The nanobody covered a mostly helical surface of biogenesis of lysosome-related organelles complex 1 subunit 7 from Nephila pilipes, where acidic and polar side chains lay among exposed hydrophobic ones. No binder described here was made or assayed, and all structures and outcomes are computed predictions.

Target sequence: MDSDYSDEDMSSSVNEVSAILSRIRDFDVSNVDNEIDHLTHFDKCLEISENLDKFIEVINQFNLTNVDYLNKKKALILELALKCSKKLNALIPSP

Starting nanobody: DVQLVESGGGLVQPGGSLRLSCAASESFFSSSAMAWYRQGPGEQRELVAVIWRTGTTVYADSVKGRFTISRDNAKNMVYLLMSNLRPEDTAVYYCNRYATPPWGQGTQVTVSS

This is the structural model for those sequences.
Amino acid sequence: MDSDYSDEDMSSSVNEVSAILSRIRDFDVSNVDNEIDHLTHFDKCLEISENLDKFIEVINQFNLTNVDYLNKKKALILELALKCSKKLNALIPSP
Amino acid sequence: DVQLVESGGGLVQPGGSLRLSCAASESFFSSSAMAWYRQGPGEQRELVAVIWRTGTTVYADSVKGRFTISRDNAKNMVYLLMSNLRPEDTAVYYCNRYATPPWGQGTQVTVSS
């Protein structure tokens, strides 16, 4: 939420949005996919899953309907979140 | 302290429908995503569906087109509407996120002709 008190605060908020959009564009799906495949430790897997969840919630705040490649990137990121969730579940034995 | 309570399970014929509910404590529900899992007899627990706080969803391939996950953030509730049920959907169903303790008791779904 932008502050109402300064132009610098508003400029910082615009820079944050631009940085987030660039992060979506530059997100390396193949690298993360490979990382998930080689995970053996629950704590690292949980960290990745939590970070993907946070990223997805940020992505969900934007209307990407008119930005086709970002929409496709979002779909791939959702698939990674599912994959990571499955991996996380497999790293903890069922009760 | 009970953090997760699943309900709505039962015995149903193939092709039938059930709606599962999960009541979560506010502290547990405050996480950005919630999920349903299931564990069939003698099987490992598997992820069924995930829903993020803003309503985005993903599903395991085995349930796509048949199951719908939803949430009511004001009531700290997550739901799973199951349609066109099959015998292989027979399992105890749990809600959680990150597959971490504590787990609820689960709710049994049995699909049998």

Numbering runs sequentially along each chain, without an antibody scheme, and residues belong to the binder unless marked as the target's.

In the starting design, which served as the first running best, CDR2 lay across target Asp53, Glu57, Asn60, Leu78 and Leu82, and CDR1 touched target Glu57. CDR3 reached from target Asp53 to Phe42, while framework residues met target Ser85, Lys86 and Asn89.

## Step 1: Positions 54, 97 and 100

Thr54Gln, Arg97Lys and Thr100Ile together were far inferior by the score. Thr54 had hydrogen-bonded to target Glu57 and Asn60, Arg97 had bonded to target Asp53 and Ser85, and Thr100 had touched target Phe42. The variant could not be placed reliably, so disruption of those polar contacts was only a possible cause.

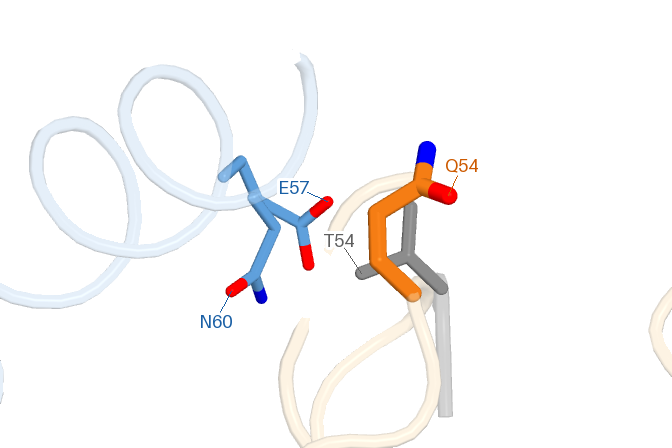
Thr54Gln is shown with the old side chain in gray, the new one in orange, and target Glu57 and Asn60 in blue. Dashes in these pictures mark polar contacts in a single prediction; the text counts only contacts that most of the models share.

## Step 2: Positions 58, 98 and 99

The score rated Val58Phe, Tyr98Thr and Ala99Met far inferior to the start, and no dependable complex emerged. Threonine probably could not span the surface Tyr98 had covered, from target Leu46 to Asp53. Added bulk at Val58, beside target Leu78 and Leu82, or at Ala99, beside target Asn89, may also have hurt.

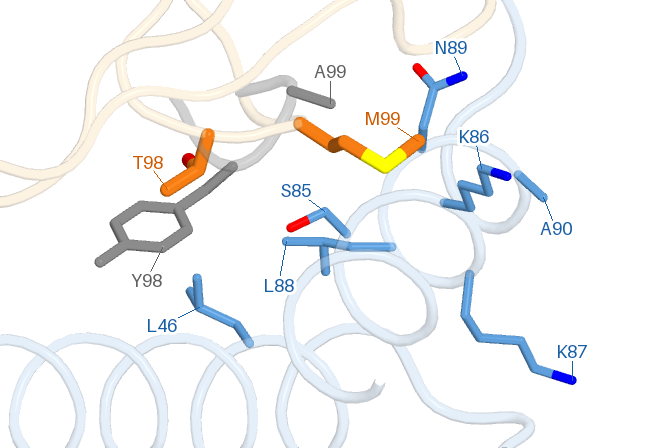
Tyr98Thr and Ala99Met are laid onto the earlier pose near target Leu46, Leu88 and Asn89.

## Step 3: Positions 32, 98 and 100

Ser32Thr, Tyr98Lys and Thr100Leu were superior by the score, and all three entered the running best. Lys98 kept the tyrosine's contacts with target Leu46, Ser49 and Leu88 but not target Glu50. It also hydrogen-bonded to target Ser49 and replaced a hydrogen bond to target Asp53 with a salt bridge. A long aliphatic stem with a positive tip seemed to suit leucines bordering an acid, although its contribution was not isolated. Positions 32 and 100 still met target Glu57 and Phe42, respectively.

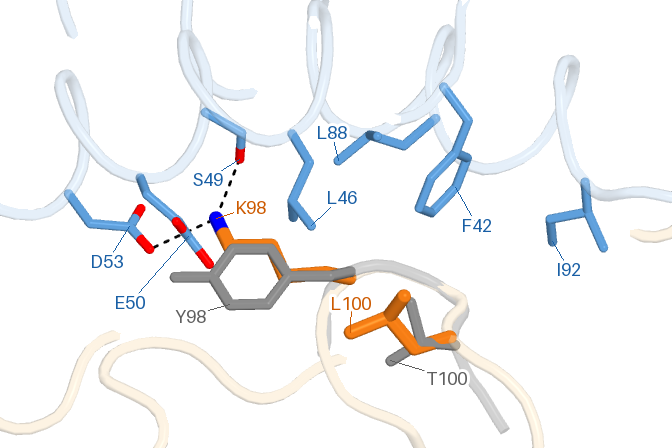
Tyr98Lys and Thr100Leu appear with target Phe42, Leu46, Ser49, Asp53 and Leu88.

## Step 4: Position 99

Ala99Leu alone was far inferior to the running best by the score. Alanine had rested against target Asn89, whereas the leucine variant had no trustworthy placement. The likeliest reading was that the site had little room for a larger side chain.

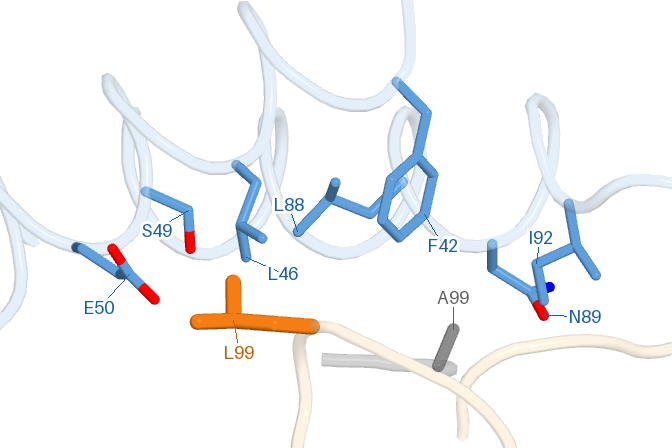
Ala99Leu is overlaid on the earlier pose near target Leu46, Leu88 and Asn89.

## Step 5: Position 33

Ala33Ser proved superior by the score and was carried forward. This CDR1 alanine had only grazed target Asp53, and serine hydrogen-bonded to it. The hydroxyl probably helped by giving the carboxylate another partner with little added bulk. Arg53 also gained a salt bridge to target Glu57.

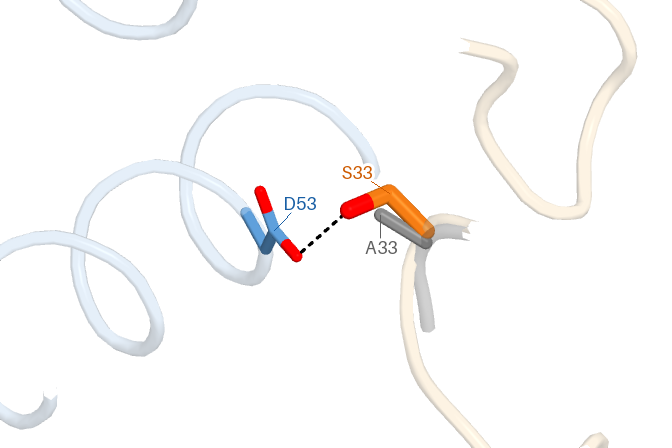
Ala33Ser is shown beside target Asp53.

## Step 6: Position 32

The reversion Thr32Ser left the score about level, so threonine stayed. In the running best, Thr32 now only brushed target Asp53, while serine lay against it and formed a hydrogen bond. The contacts did not explain why this brought no gain.

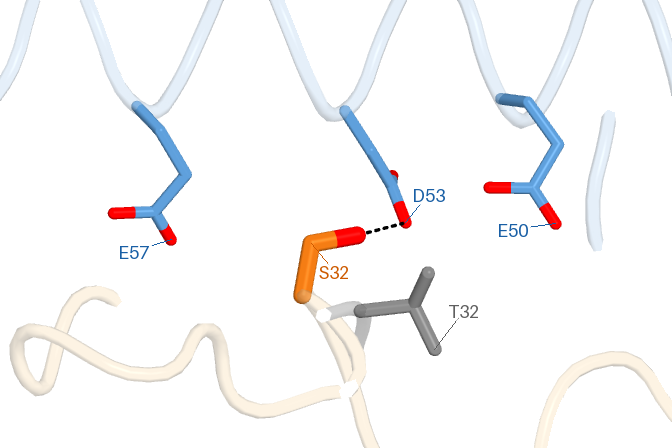
Thr32Ser appears with target Glu50, Asp53 and Glu57.

## Step 7: Positions 52 and 98

Pairing Trp52Tyr with Lys98Gln gave a design far inferior by the score, with no reliable binding geometry. Trp52 had hydrogen-bonded to target Asp53 while covering target Ile56, Leu78 and Ala81. Tyrosine offered a smaller ring, and neutral glutamine could not reproduce the lysine's salt bridge. Either change could have been responsible.

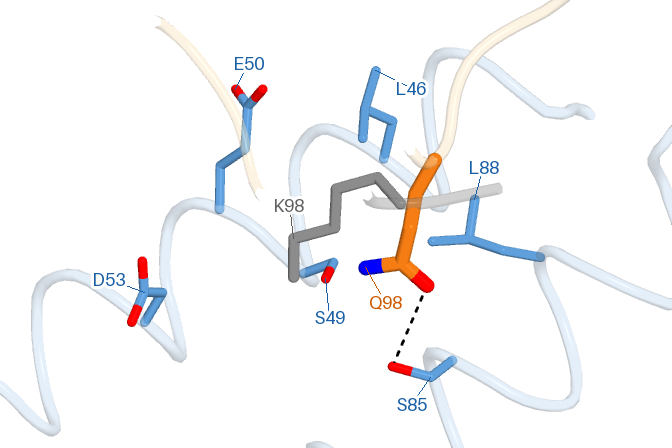
Lys98Gln is shown among target Leu46, Ser49, Asp53 and Leu88.

## Step 8: Positions 31, 54 and 100

Ser31Gly, Thr54Gly and Leu100Arg roughly tied with the running best and were not kept. Gly31 lost a faint contact with target Glu57. Gly54 gave up the threonine's contacts with target Asn60 for a backbone hydrogen bond to target Glu57, and Arg100 reached target Leu46 as well as Phe42. Elsewhere, Arg45 gained contacts with target Ser94, and Arg53 exchanged its salt bridge for a backbone hydrogen bond. Gains and losses may have cancelled.

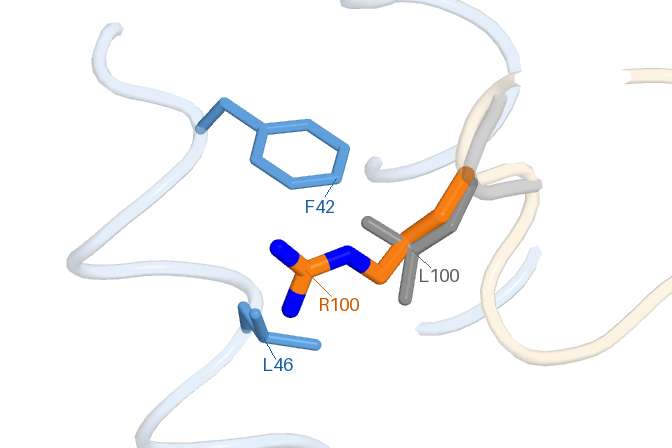
Leu100Arg appears beside target Phe42 and Leu46.

## Step 9: Positions 53 and 59

With Arg53His and Tyr59Lys, the score was essentially unchanged, and neither was adopted. His53 made a backbone hydrogen bond to target Glu57 in place of the arginine's salt bridge, and Trp52 and Thr54 gained contacts with the same glutamate. The bridge therefore appeared replaceable. Position 59 stayed at the fringe of target Leu82.

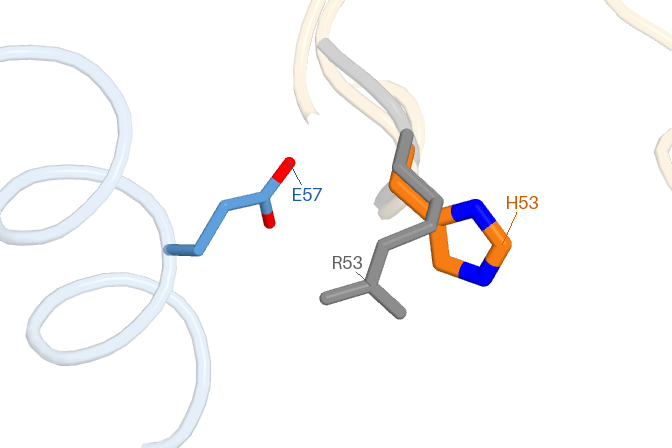
Arg53His is shown with target Glu57.

## Step 10: Position 59

Tyr59Asp scored on a par with the running best, which stayed in place. Both side chains scarcely reached target Leu82. Tolerance of a negative charge here, and of a positive one in the previous step, suggested that this position lay outside the working interface.

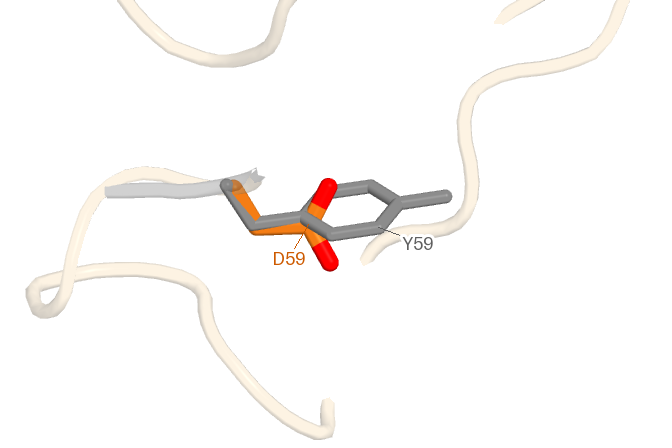
Tyr59Asp is shown with no target residue near enough to draw.

## Step 11: Positions 32, 98 and 99

By the score, the combination of Thr32His, Lys98Phe and Ala99Trp was far inferior, and its placement was uncertain. Thr32 had made little contact, but phenylalanine could not replace the bonds from Lys98 to target Ser49 and Asp53. Tryptophan also put a large ring where leucine alone had fared badly, making crowding plausible.

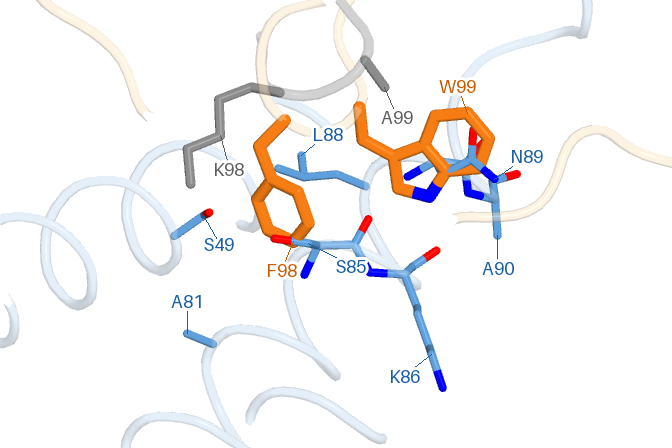
Lys98Phe and Ala99Trp are laid onto the earlier pose near target Ser49, Ser85, Leu88 and Asn89.

## Step 12: Positions 32 and 98

Thr32Gly with Lys98Leu came out far inferior by the score and yielded no credible complex. Leucine retained hydrophobic character for target Leu46 and Leu88 but lacked the amine that had engaged target Ser49 and Asp53. That loss was a reasonable suspect, though glycine might also have loosened CDR1.

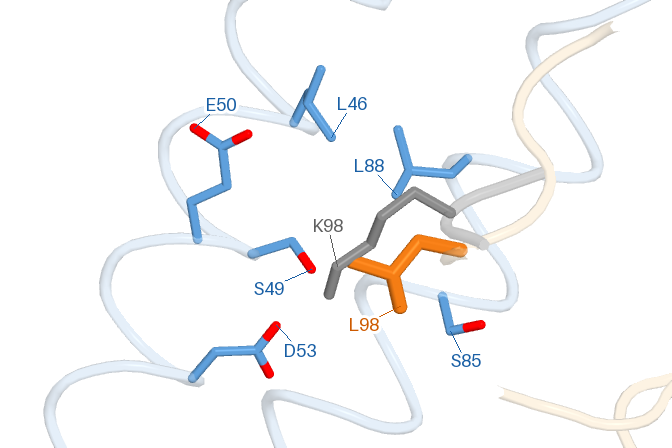
Lys98Leu appears among target Leu46, Ser49, Asp53 and Leu88.

## Step 13: Positions 99 and 100

Ala99Ile and Leu100Glu made the design far inferior by the score, and its contacts could not be assigned. Isoleucine enlarged the small residue beside target Asn89, while glutamate put a negative charge where leucine had met target Phe42. Bulk at position 99 could have sufficed, so the glutamate's effect remained unknown.

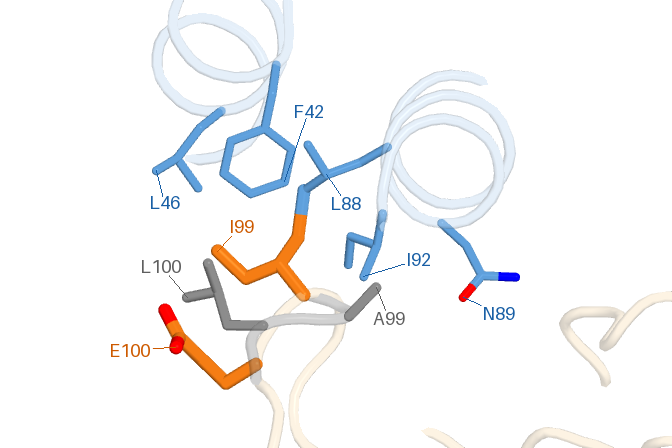
Ala99Ile and Leu100Glu are shown with target Phe42, Leu88 and Asn89.

## Step 14: Positions 31 and 56

The variant carrying Ser31Gly and Thr56Ser was superior by the score and became the running best. Ser56 kept the hydrogen bond to target Asn60 but shed the threonine's contact with target Leu78, and Gly31 no longer brushed target Glu57. Thr32 settled against target Asp53 and Pro101 against target Pro93, while Arg53 lost its salt bridge. The smaller residues may have let the binder seat differently, but neither could be credited alone.

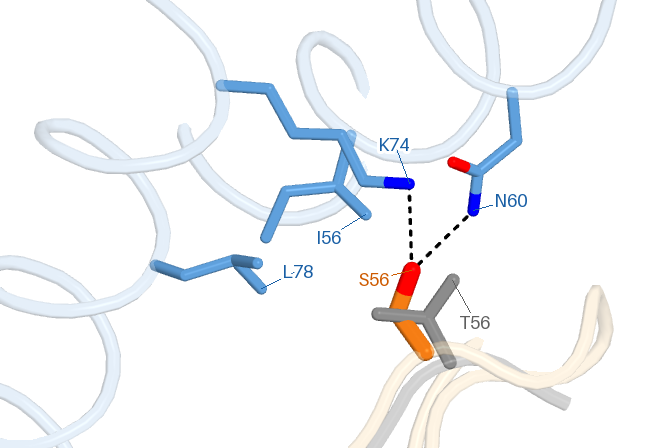
Thr56Ser appears with target Ile56, Asn60, Lys74 and Leu78.

## Step 15: Positions 33 and 97

Ser33Ala plus Arg97Asp was inferior by the score. Alanine removed the hydrogen bond to target Asp53. Arg97 had by now paired with target Glu50, whereas aspartate found no stable partner and may have been repelled by the acidic patch. Pro101 also lost contact with target Pro93.

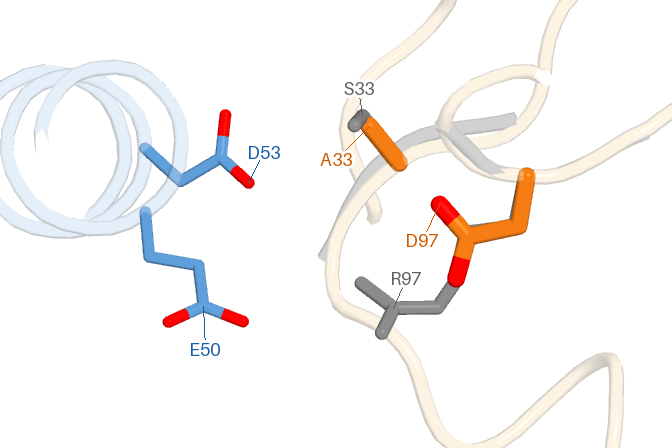
Ser33Ala and Arg97Asp are shown near target Glu50 and Asp53.

## Step 16: Positions 32 and 101

The score judged Thr32Ala with Pro101Leu inferior. Thr32 had hydrogen-bonded to target Asp53 and touched target Glu57, while alanine merely rested on the aspartate. Leu101 did not hold the contact with target Pro93. Although Arg53 regained its salt bridge, Ser33 and Arg97 lost their polar links and Lys98 left target Leu46, suggesting a disturbance across both mutated loops.

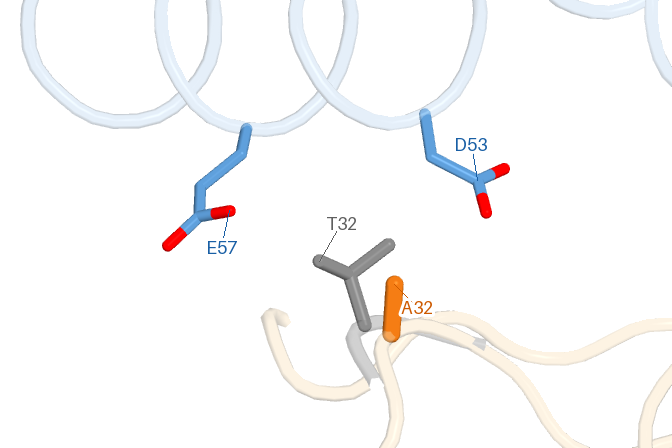
Thr32Ala appears beside target Asp53 and Glu57.

## Step 17: Position 58

On its own, Val58Gly was inferior by the score. Valine had covered target Leu78 and Leu82, and glycine hardly reached the latter. Lost hydrophobic packing probably outweighed the return of the salt bridge between Arg53 and target Glu57.

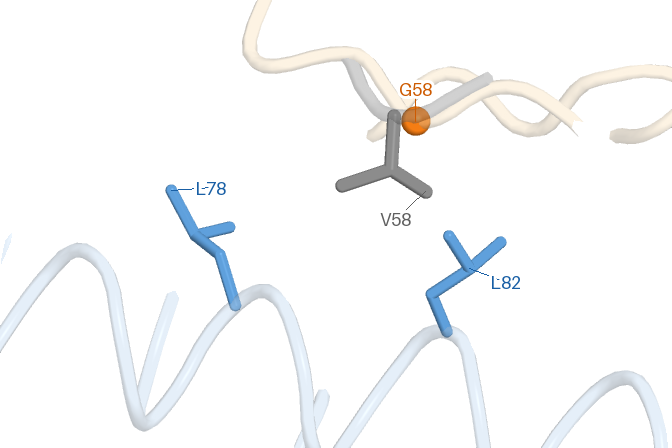
Val58Gly is shown with target Leu78 and Leu82.

## Step 18: Positions 33 and 99

Ser33Ala and Ala99Pro together were inferior by the score. Proline added target Leu88 to the existing contact with target Asn89, and the framework gained contacts with target Leu82 and Ser94. However, positions 32 and 33 both lost their hydrogen bonds to target Asp53, and Lys98 lost its packing against target Ser49. These losses may have mattered more.

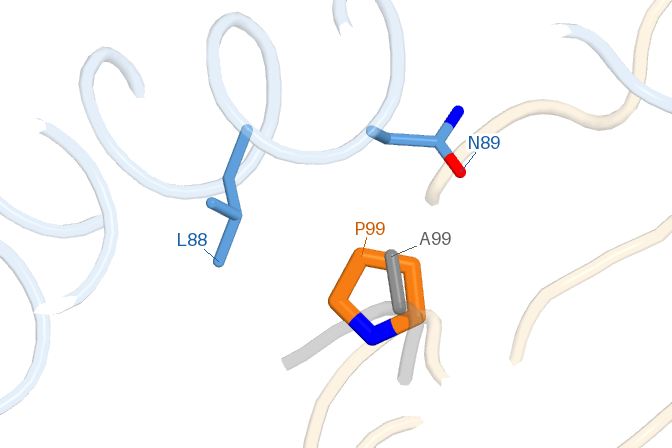
Ala99Pro appears beside target Leu88 and Asn89.

## Step 19: Position 99

Ala99Pro by itself was also inferior by the score, so the running best stood. Proline again touched target Leu88 and Asn89, while Leu47 gained target Leu82 and Ser56 gained target Leu78. Packing was lost between Lys98 and target Ser49 and between Pro101 and target Pro93. The rigid ring may have bent CDR3 at its neighbours' expense.

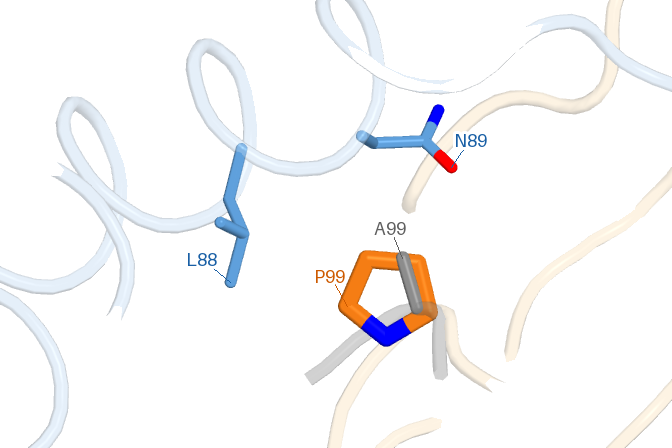
Ala99Pro is shown as a single mutation with target Leu88 and Asn89.

## The final design and what the target favors

The overall best came from step 14 and carried Ser31Gly, Ser32Thr, Ala33Ser, Thr56Ser, Tyr98Lys and Thr100Leu. It was far superior to the start by the score, with a confidently predicted interface.

Final sequence: DVQLVESGGGLVQPGGSLRLSCAASESFFSGTSMAWYRQGPGEQRELVAVIWRTGSTVYADSVKGRFTISRDNAKNMVYLLMSNLRPEDTAVYYCNRKALPPWGQGTQVTVSS

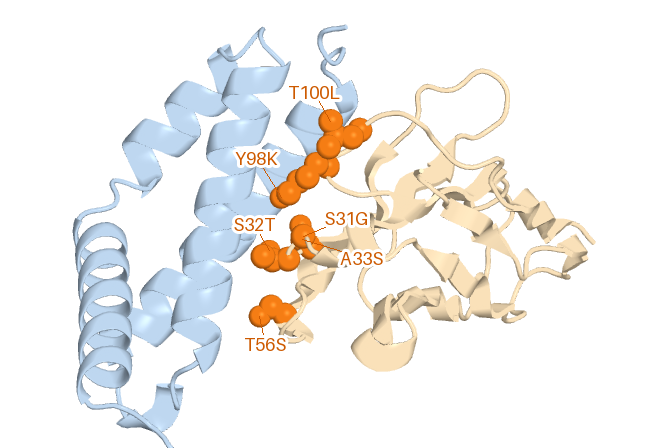
The final complex shows the target in pale blue and the binder in pale orange, with side chains that differ from the start as orange spheres.

The predictions favored hydrogen-bond donors and positive charge facing the target's acids: Thr32, Ser33, Trp52 and Lys98 around target Asp53, and Arg97 at target Glu50. Of these, only Ser33 had its benefit isolated. Small hydroxyl residues at positions 54 and 56 served target Asn60. Hydrophobic cover came from Trp52 and Val58 around target Leu78, Leu100 at target Phe42 and Pro101 at target Pro93, while framework Tyr37, Arg45 and Leu47 held the patch around target Ser85 and Asn89. Positions 53 and 59 appeared tolerant.

The predictions argued most directly against bulk or proline in place of Ala99 and against removing the Val58 side chain. On the weaker evidence of combined mutations, they also discouraged an acid at position 97 and replacing Lys98 with a neutral residue.